A single histidine, the only one in the chain, sits in a loop at the binding site of this DUF7768 domain-containing protein from Helicobacter. The site also takes in the target's N-terminal segment, nonpolar strand residues and helical stretches bearing leucines and lysines.

Target sequence: MEEPKLICYVASPVKNILELENYTPKAWQRVMDMAESGCREVKERGYIPLSPVLLFAKVYCEEKQREEALKDGLALLAKCHCFYEVKSAYKSEGVAKEREVAIDLGLALLN

The binder is a 75-residue minibinder, two helices joined by a loop.

Starting sequence: SEEEEFIERIIRDFKEVIELLRMIMKSIEDSKDDPSFDEEGREEAREIVEEHIEALEEHLEFWEELLREVEEEEN

The two are predicted to dock like this:
């Protein structure tokens, strides 16, 4: 029997990448690639990755949908067991806030 | 037992995440008439969410089987 796994929230930057690269299709691809890389790392460590970036990027891309995406992301974070932050040179206030919430909720920090 | 209670809490967490993802799926489906929403993007988003739900359901089955095994050992 395979060992059962826990759910790990994968936090990665979005806005900082898009603003630096002028919202080009390549900037979006970098956002998605970074989230996918984080999910691969978490999966290799034996956890089930859950990335709000991969889940929401194509659904809540408009400014008016931003508040809903934040609410849904925090609801998901509250049900996860672990937290993983994708390392990057980008300064992300969103990722920093997610980490603070993860700490307040007592999630196990993988890094 | 403490083991059974721990496993039961994990199972509840999985079910709650799956429920949240199904609500997101419904939101995606309900957006079909939104002119600001790209149809190709909507379909791609639906597929991504569905893949996550399927993965979580598969692992939920592993946790549920573990609970049954623990219950058998304690009886």
């Amino acid at each position: 029997m395979e060992e059962p796994k826990l759910i790990c929230y994968v936090a990665s930057p979005v806005k900082n990448i898009l603003e630096l690269e002028n919202y080009t299709p390549k900037a979006w691809q970098r956002v998605m690639d970074m989230a996918e890389s984080g999910c691969r790392e978490v999966k290799e460590r034996g956890y089930i990755p859950l990335s709000p970036v991969l889940l929401f990027a194509k659904v809540y891309c408009e400014e008016k949908q931003r508040e809903e995406a934040l609410k849904d992301g925090l609801a998901l974070l509250a049900k996860c067991h672990c937290f993983y932050e994708v390392k990057s040179a980008y300064k992300s206030e969103g990722v920093a806030k997610e980490r603070e919430v993860a700490i307040d909720l007592g999630l196990a920090l993988l890094n | 037992s403490e083991e059974e209670e721990f496993i039961e809490r994990i199972i509840r967490d999985f079910k709650e995440v799956i429920e949240l993802l199904r609500m997101i799926m419904k939101s995606i489906e309900d957006s079909k008439d939104d002119p600001s929403f790209d149809e190709e993007g909507r379909e791609e988003a639906r597929e991504i969410v569905e893949e996550h739900i399927e993965a979580l359901e598969e692992h939920l089955e592993f946790w549920e089987e573990l609970l049954r095994e623990v219950e058998e050992e304690e009886n």

All structures and binding effects here are computed rather than measured, and they may be mistaken. Each round mutates the binder and compares it with the baseline, the best design up to that point.

## Round 1: Asp13Asn

Predicted binding to the target, given Asp13Asn, drops. In the binder's first helix, Asp13 lies against the target's His81 and forms a hydrogen bond with it. Asparagine keeps the bond but loses the close fit. Because the two side chains are nearly the same size, a reasonable inference is that the negative carboxylate suits this histidine better than a neutral amide does. The starting design remains the baseline.

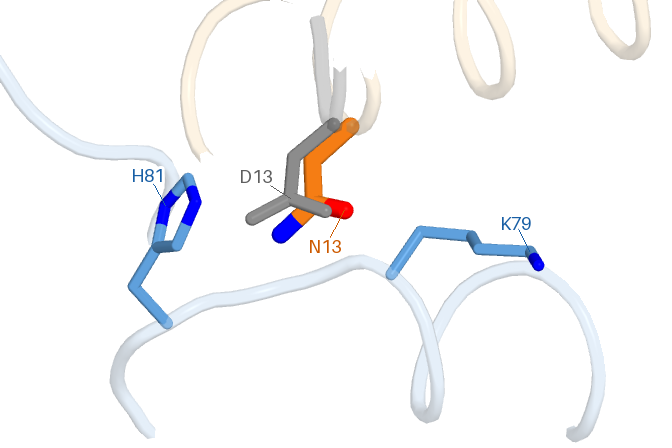
Asp13Asn, with the old side chain in gray, the new one in orange and target Lys79 and His81 in blue. These views use one predicted model apiece and draw its polar contacts as dashes; the description keeps to bonds found in a majority of the models.

## Round 2: Trp63Tyr

With Trp63Tyr in place, the binder is expected to bind far worse. Trp63, in the second helix, rests on the target's Pro4, Lys5 and Leu6 and hydrogen-bonds to the backbone of Lys5. The tyrosine variant cannot be placed reliably on the target, so its contacts are unknown. Its smaller ring probably cannot reproduce the indole's combination of a broad face and a well-placed NH donor. Trp63 stays.

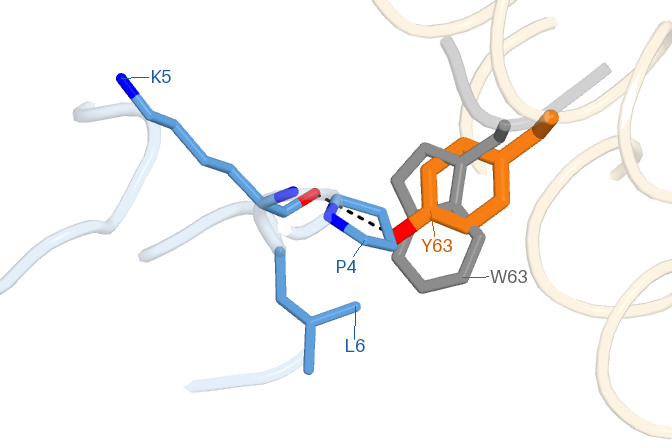
Trp63Tyr beside target Pro4, Lys5 and Leu6.

## Round 3: Ile10Trp

Put simply, Ile10Trp is predicted to make the binder stick much less tightly. Ile10, in the first helix, fits against target Leu6 and His81. No trustworthy arrangement of the complex emerges with tryptophan. The bulky ring may crowd a space that accommodates isoleucine, although there are no contacts to confirm this. The mutation is discarded.

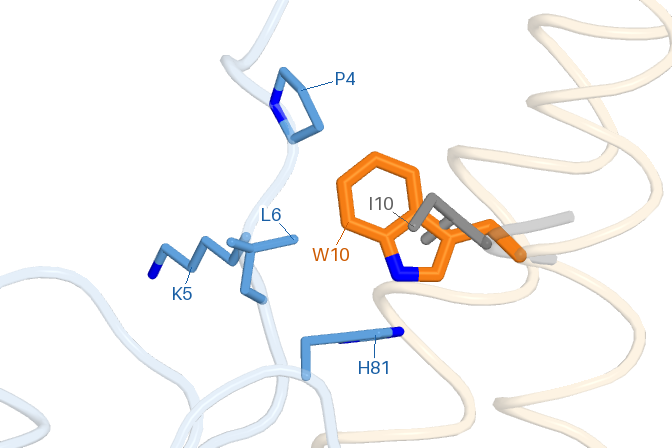
Ile10Trp with target Pro4, Lys5, Leu6 and His81.

## Round 4: Phe6Arg

Computed binding rises with Phe6Arg. Phe6, early in the first helix, has no lasting contact with the target, whereas arginine forms a salt bridge with the target's Glu3. A long, positive side chain suits the acidic N-terminal segment, and this pairing appears to outweigh the loss of contact between binder Ile10 and target His81, and between binder Phe62 and target Glu2. Arg6 enters the baseline.

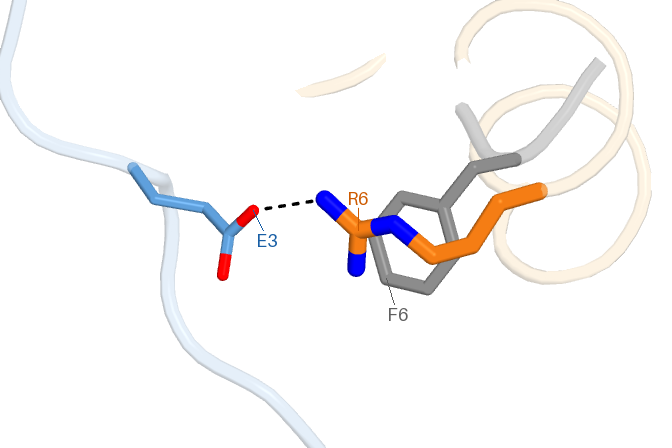
Phe6Arg and the target's Glu3.

## Round 5: Ile10Tyr, Phe62Met and Trp63Ile

With Ile10Tyr, Phe62Met and Trp63Ile in place, the binder is modelled as binding far worse. Tyr10 reaches target Pro4 and His81 in addition to Leu6, but Met62 loses the hold that phenylalanine had on Pro4. Ile63 touches only Pro4 and has no side-chain donor for the backbone of target Lys5. Elsewhere, binder Phe14 leaves target His81, while binder Asp34 gains a salt bridge to target Lys64. Losing the tryptophan is a likely contributor, given round 2, but the three effects cannot be separated. None is kept.

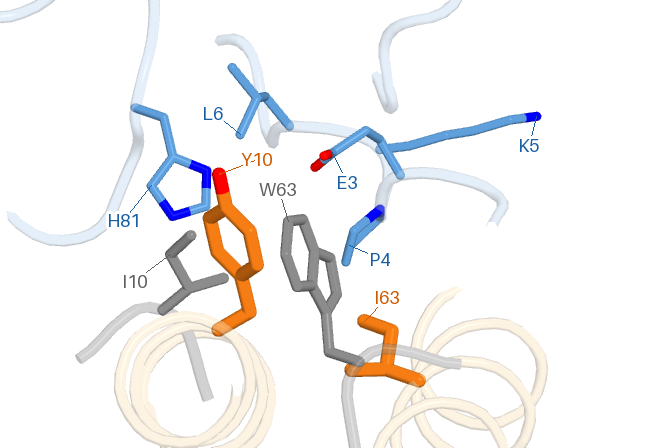
Trp63Ile and Ile10Tyr with target Glu3, Pro4, Lys5, Leu6 and His81.

## Round 6: Leu66Tyr

Leu66Tyr makes the binder stick more tightly in the prediction. Leu66, toward the end of the second helix, meets only the target's Met1. Tyrosine extends along Met1, Glu2, Glu3 and Pro4, although binder Leu56 loses contact with target Ile48. A flat ring with a polar tip plausibly covers this partly charged loop better than leucine can. Tyr66 joins Arg6 in the baseline.

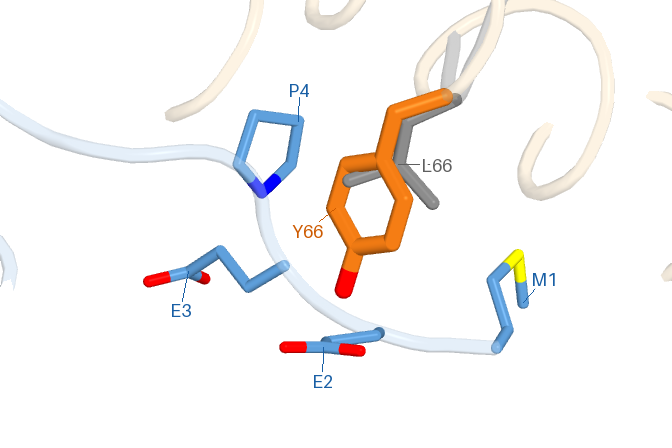
Leu66Tyr alongside target Met1, Glu2, Glu3 and Pro4.

## Round 7: Leu20Val, Phe37Pro and Glu73Gln

Predicted binding, given Leu20Val, Phe37Pro and Glu73Gln, stays about level. In the first helix, the shorter Val20 retains target Leu76 but no longer reaches Ala75. In the loop, Pro37 gives up target Val59 and only grazes Lys58, while Gln73, near the binder's end, lets go of target Met1. These contacts seem dispensable, unless opposing effects cancel. The baseline is unchanged.

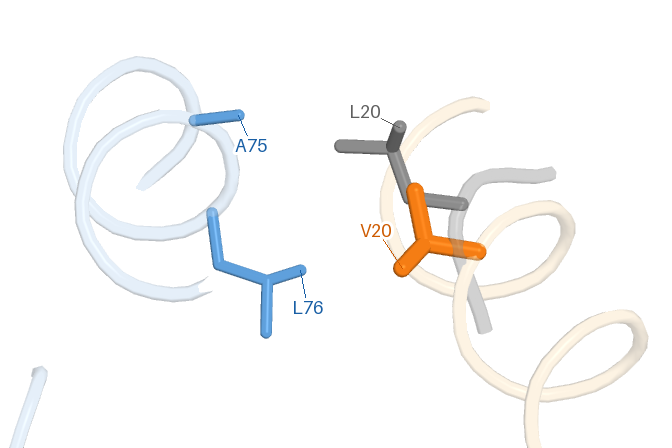
Leu20Val next to target Ala75 and Leu76.

## Round 8: Phe14Leu

With Phe14Leu in place, the binder is expected to bind far worse. From the first helix, Phe14 spans the target's strand residues Ile7 and Ile48 as well as His81. Leucine reaches only Ile7. Binder Asp13 also loses its snug fit against His81, and new contacts from binder Ile10 to His81 and from binder His59 to the target's Lys5 backbone do not compensate. Since leucine is also nonpolar, the breadth of the aromatic ring is probably what matters. Phe14 is retained.

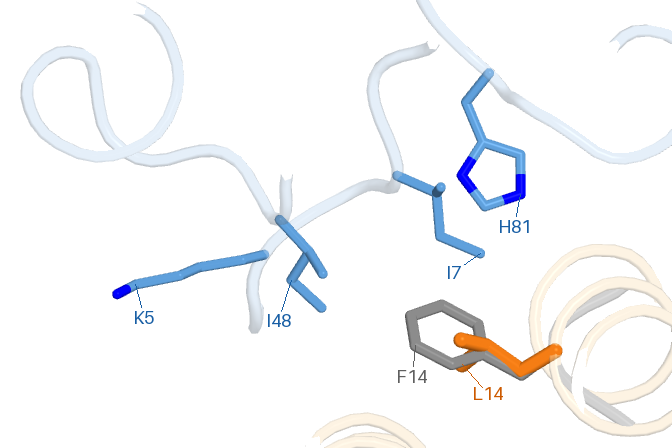
Phe14Leu with target Lys5, Ile7, Ile48 and His81.

## Round 9: Gly41Asp

In short, Gly41Asp is predicted to leave the binder sticking much as before. Gly41, near the start of the second helix, only brushes target Lys58, whereas aspartate lies against it and forms a salt bridge. The bridge may add little because exposed charges are already well solvated and binder Glu44 already pairs with this lysine. The baseline keeps glycine.

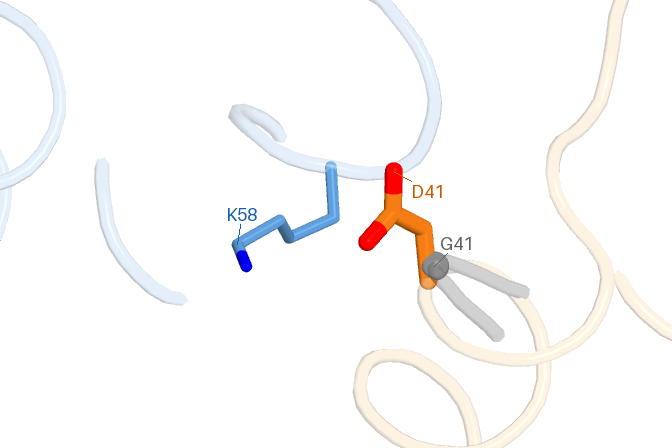
Gly41Asp beside target Lys58.

## Round 10: Phe37Val, Ala45Ser and Ile48Ala

Modelled binding rises with Phe37Val, Ala45Ser and Ile48Ala together. Val37 preserves the loop's contact with target Val59. In the second helix, Ser45 exchanges alanine's contact with target Lys58 for a hydrogen bond to the backbone of target Leu55. The binder's Ile48 touches target Leu54 and Leu55, and its replacement keeps only Leu54.

Meanwhile, binder Leu21, Val49 and His52 gain contacts with target Leu76, Leu55 and Leu50, respectively. Trimming bulk may let the helices settle closer, though no single mutation can be credited. All three pass into the baseline.

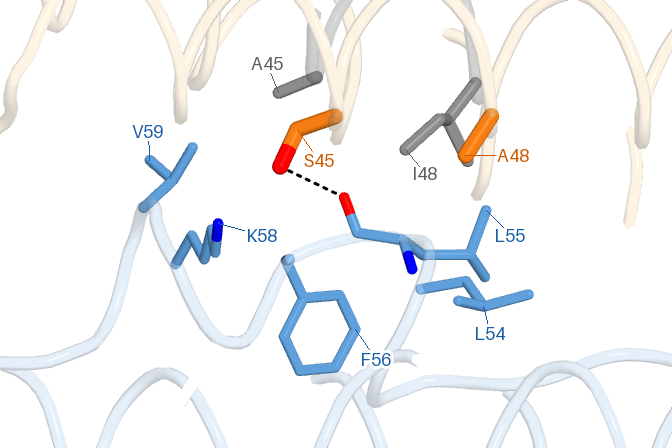
Ala45Ser and Ile48Ala with target Leu54, Leu55, Phe56, Lys58 and Val59.

## Round 11: Ile10Ser, Asp13Glu and Val17Tyr

With Ile10Ser, Asp13Glu and Val17Tyr in place, the binder is predicted to bind far worse. Ser10 scarcely reaches target Leu6, and Glu13 abandons the hydrogen bond to His81 for a faint contact with target Lys79. Tyr17 adds target Leu50 and Leu76 to valine's partners, Ile7 and Lys79, but binder Leu21, Ala48 and His52 lose target Leu55, Leu54 and Leu50, respectively. The cause could be weakened contacts at positions 10 and 13, wedging by the tyrosine, or both. The set is discarded.

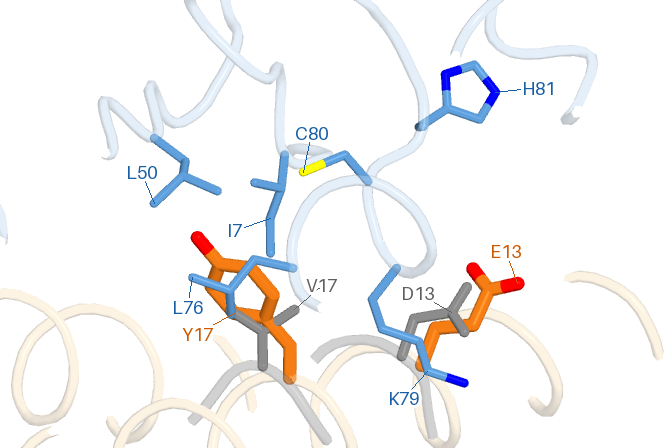
Val17Tyr and Asp13Glu among target Ile7, Leu50, Leu76, Lys79 and His81.

## Round 12: Val17Thr

Put simply, Val17Thr is expected to leave the binder sticking about as tightly. Val17, in the first helix, sits against target Ile7 and Lys79. Threonine makes only glancing contact with these and with target Leu50 and Leu76. Its similar branched shape may explain why the added hydroxyl is tolerated. The baseline keeps Val17.

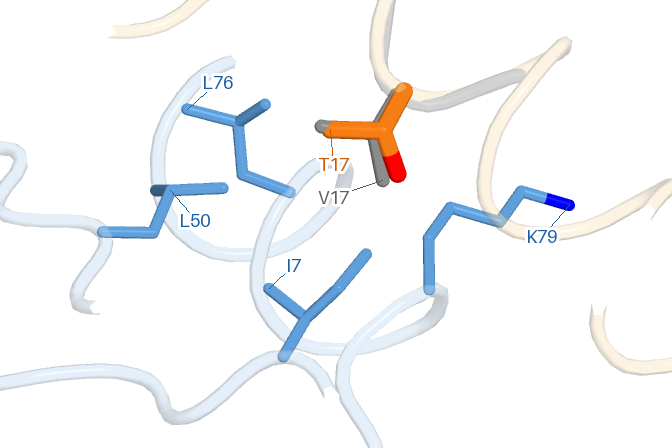
Val17Thr with target Ile7, Leu50, Leu76 and Lys79.

## Round 13: Leu20Phe, His52Gly and Trp63Phe

Computed binding, given Leu20Phe, His52Gly and Trp63Phe, drops steeply. Phe20 keeps target Leu76 and trades Ala75 for Asp72 and Lys79, while binder Glu16 loses its salt bridge to that lysine. In the second helix, His52 lies against target Leu50 and Leu55 and hydrogen-bonds to the Ser51 backbone; glycine leaves only a trace of contact with Leu50 and may loosen the helix. Phe63 holds only target Pro4 and cannot bond to the Lys5 backbone. This fits a need for tryptophan, although any of the three mutations could contribute. The baseline stands.

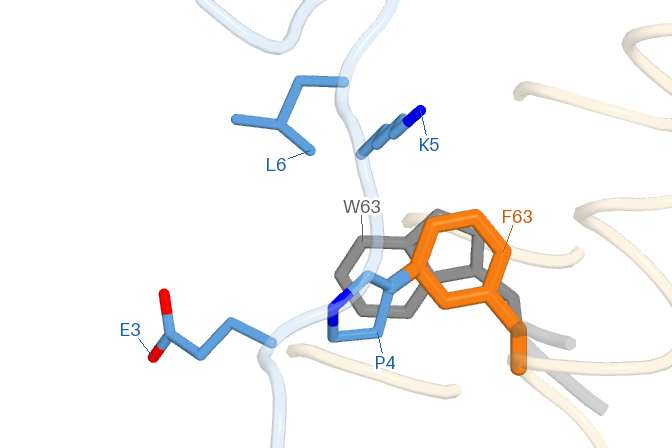
Trp63Phe beside target Glu3, Pro4, Lys5 and Leu6.

## Round 14: Val17Gln

With Val17Gln in place, the binder is modelled as binding about the same. The longer glutamine contacts target Ile7, Leu50 and Leu76 and hydrogen-bonds to the backbones of Leu76 and Lys79. Binder Ser27 also gains a bond to target Tyr60. However, binder His52 loses its bond to target Ser51, and binder Leu21 leaves target Leu55. These losses, with the cost of taking an amide out of water, may offset the gains. Val17 stays.

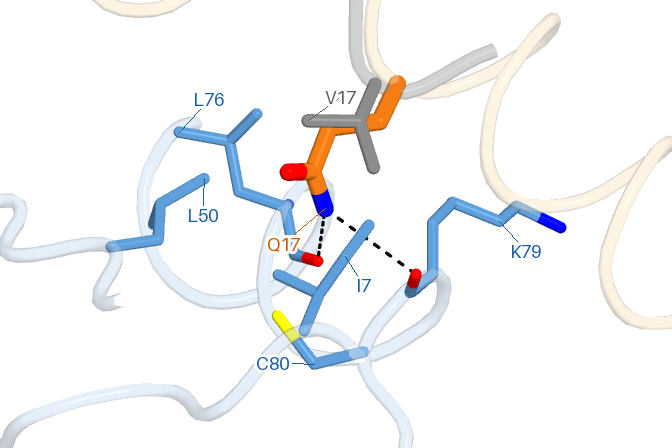
Val17Gln among target Ile7, Leu50, Leu76, Lys79 and Cys80.

## Round 15: Ser36Asn

Ser36Asn leaves the predicted grip on the target essentially as before. Serine and asparagine both rest against target Glu62 from the binder's loop, so one small polar side chain apparently serves as well as the other. The mutation is not adopted.

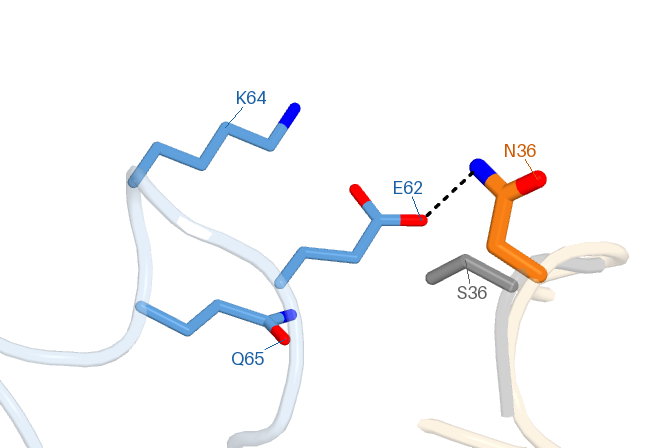
Ser36Asn with target Glu62, Lys64 and Gln65.

## Round 16: Arg6His, Val37Thr and Arg42Pro

Predicted binding drops with Arg6His, Val37Thr and Arg42Pro. His6, shorter and mostly uncharged, loses the salt bridge to target Glu3, and the more polar Thr37 loses target Val59. Pro42 sits more firmly on Val59 than arginine does, but proline may distort the second helix. Binder Ser36 and Tyr66 also part from target Glu62 and Glu2, respectively. Round 4 suggests that the missing salt bridge matters, though its share is uncertain. All three mutations are set aside.

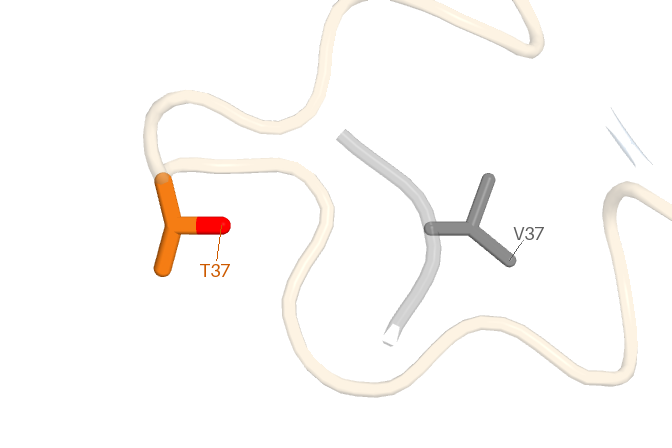
Val37Thr, with the old binder superimposed on the new pose and no target residue near enough to draw.

## Round 17: Glu69Gln

With Glu69Gln in place, the binder is expected to bind about equally well. Both side chains touch target Met1 from late in the second helix, which suggests that this contact does not depend on charge. Glu69 remains.

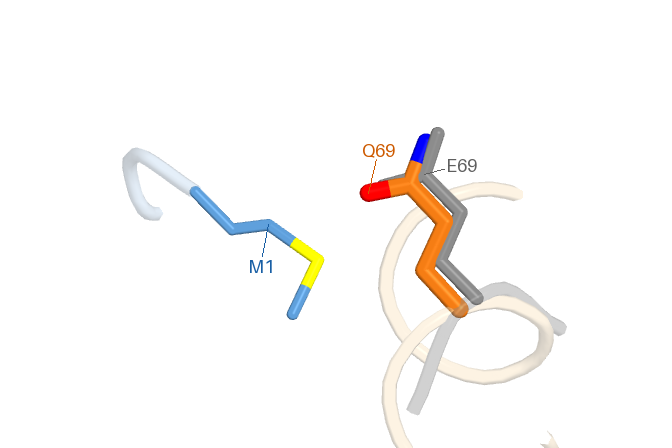
Glu69Gln next to target Met1.

## The resulting design

The best design overall is the baseline set in round 10. It carries Phe6Arg, Phe37Val, Ala45Ser, Ile48Ala and Leu66Tyr, has a confidently modelled interface and is predicted to bind far better than the starting design.

Final sequence: SEEEERIERIIRDFKEVIELLRMIMKSIEDSKDDPSVDEEGREESREAVEEHIEALEEHLEFWEEYLREVEEEEN

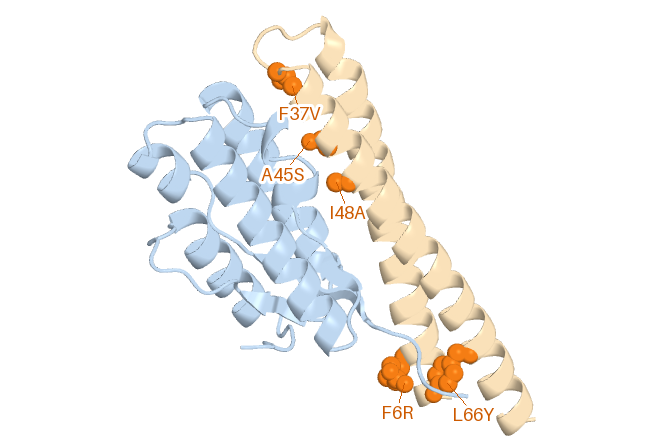
The final complex, with the target in pale blue, the binder in pale orange and side chains that differ from the start as orange spheres.

Against this target, the predictions favor two aromatic anchors on the binder: Trp63, which covers target Glu3 through Leu6 and bonds to the Lys5 backbone, and Phe14, which spans target Ile7, Ile48 and His81. Nearby, they favor a medium-sized nonpolar residue, isoleucine, at position 10 and aspartate at 13, facing the histidine. The target's acidic N-terminal segment is best met by arginine at binder position 6 and tyrosine at 66. Opposite the target helix bearing Leu54, Leu55 and Val59, the preference is for the compact Val37, Ser45 and Ala48 as a group.

Binder position 17 accepts valine, threonine or glutamine, and the polar substitutions tried at 36, 41 and 69 make little computed difference, even when one adds a salt bridge. The predictions argue against shrinking either aromatic anchor, placing tryptophan at 10 or neutralizing Asp13. More tentatively, since these changes come only in combination, they also discourage tyrosine at 17, proline at 42 and removing the side chain of His52.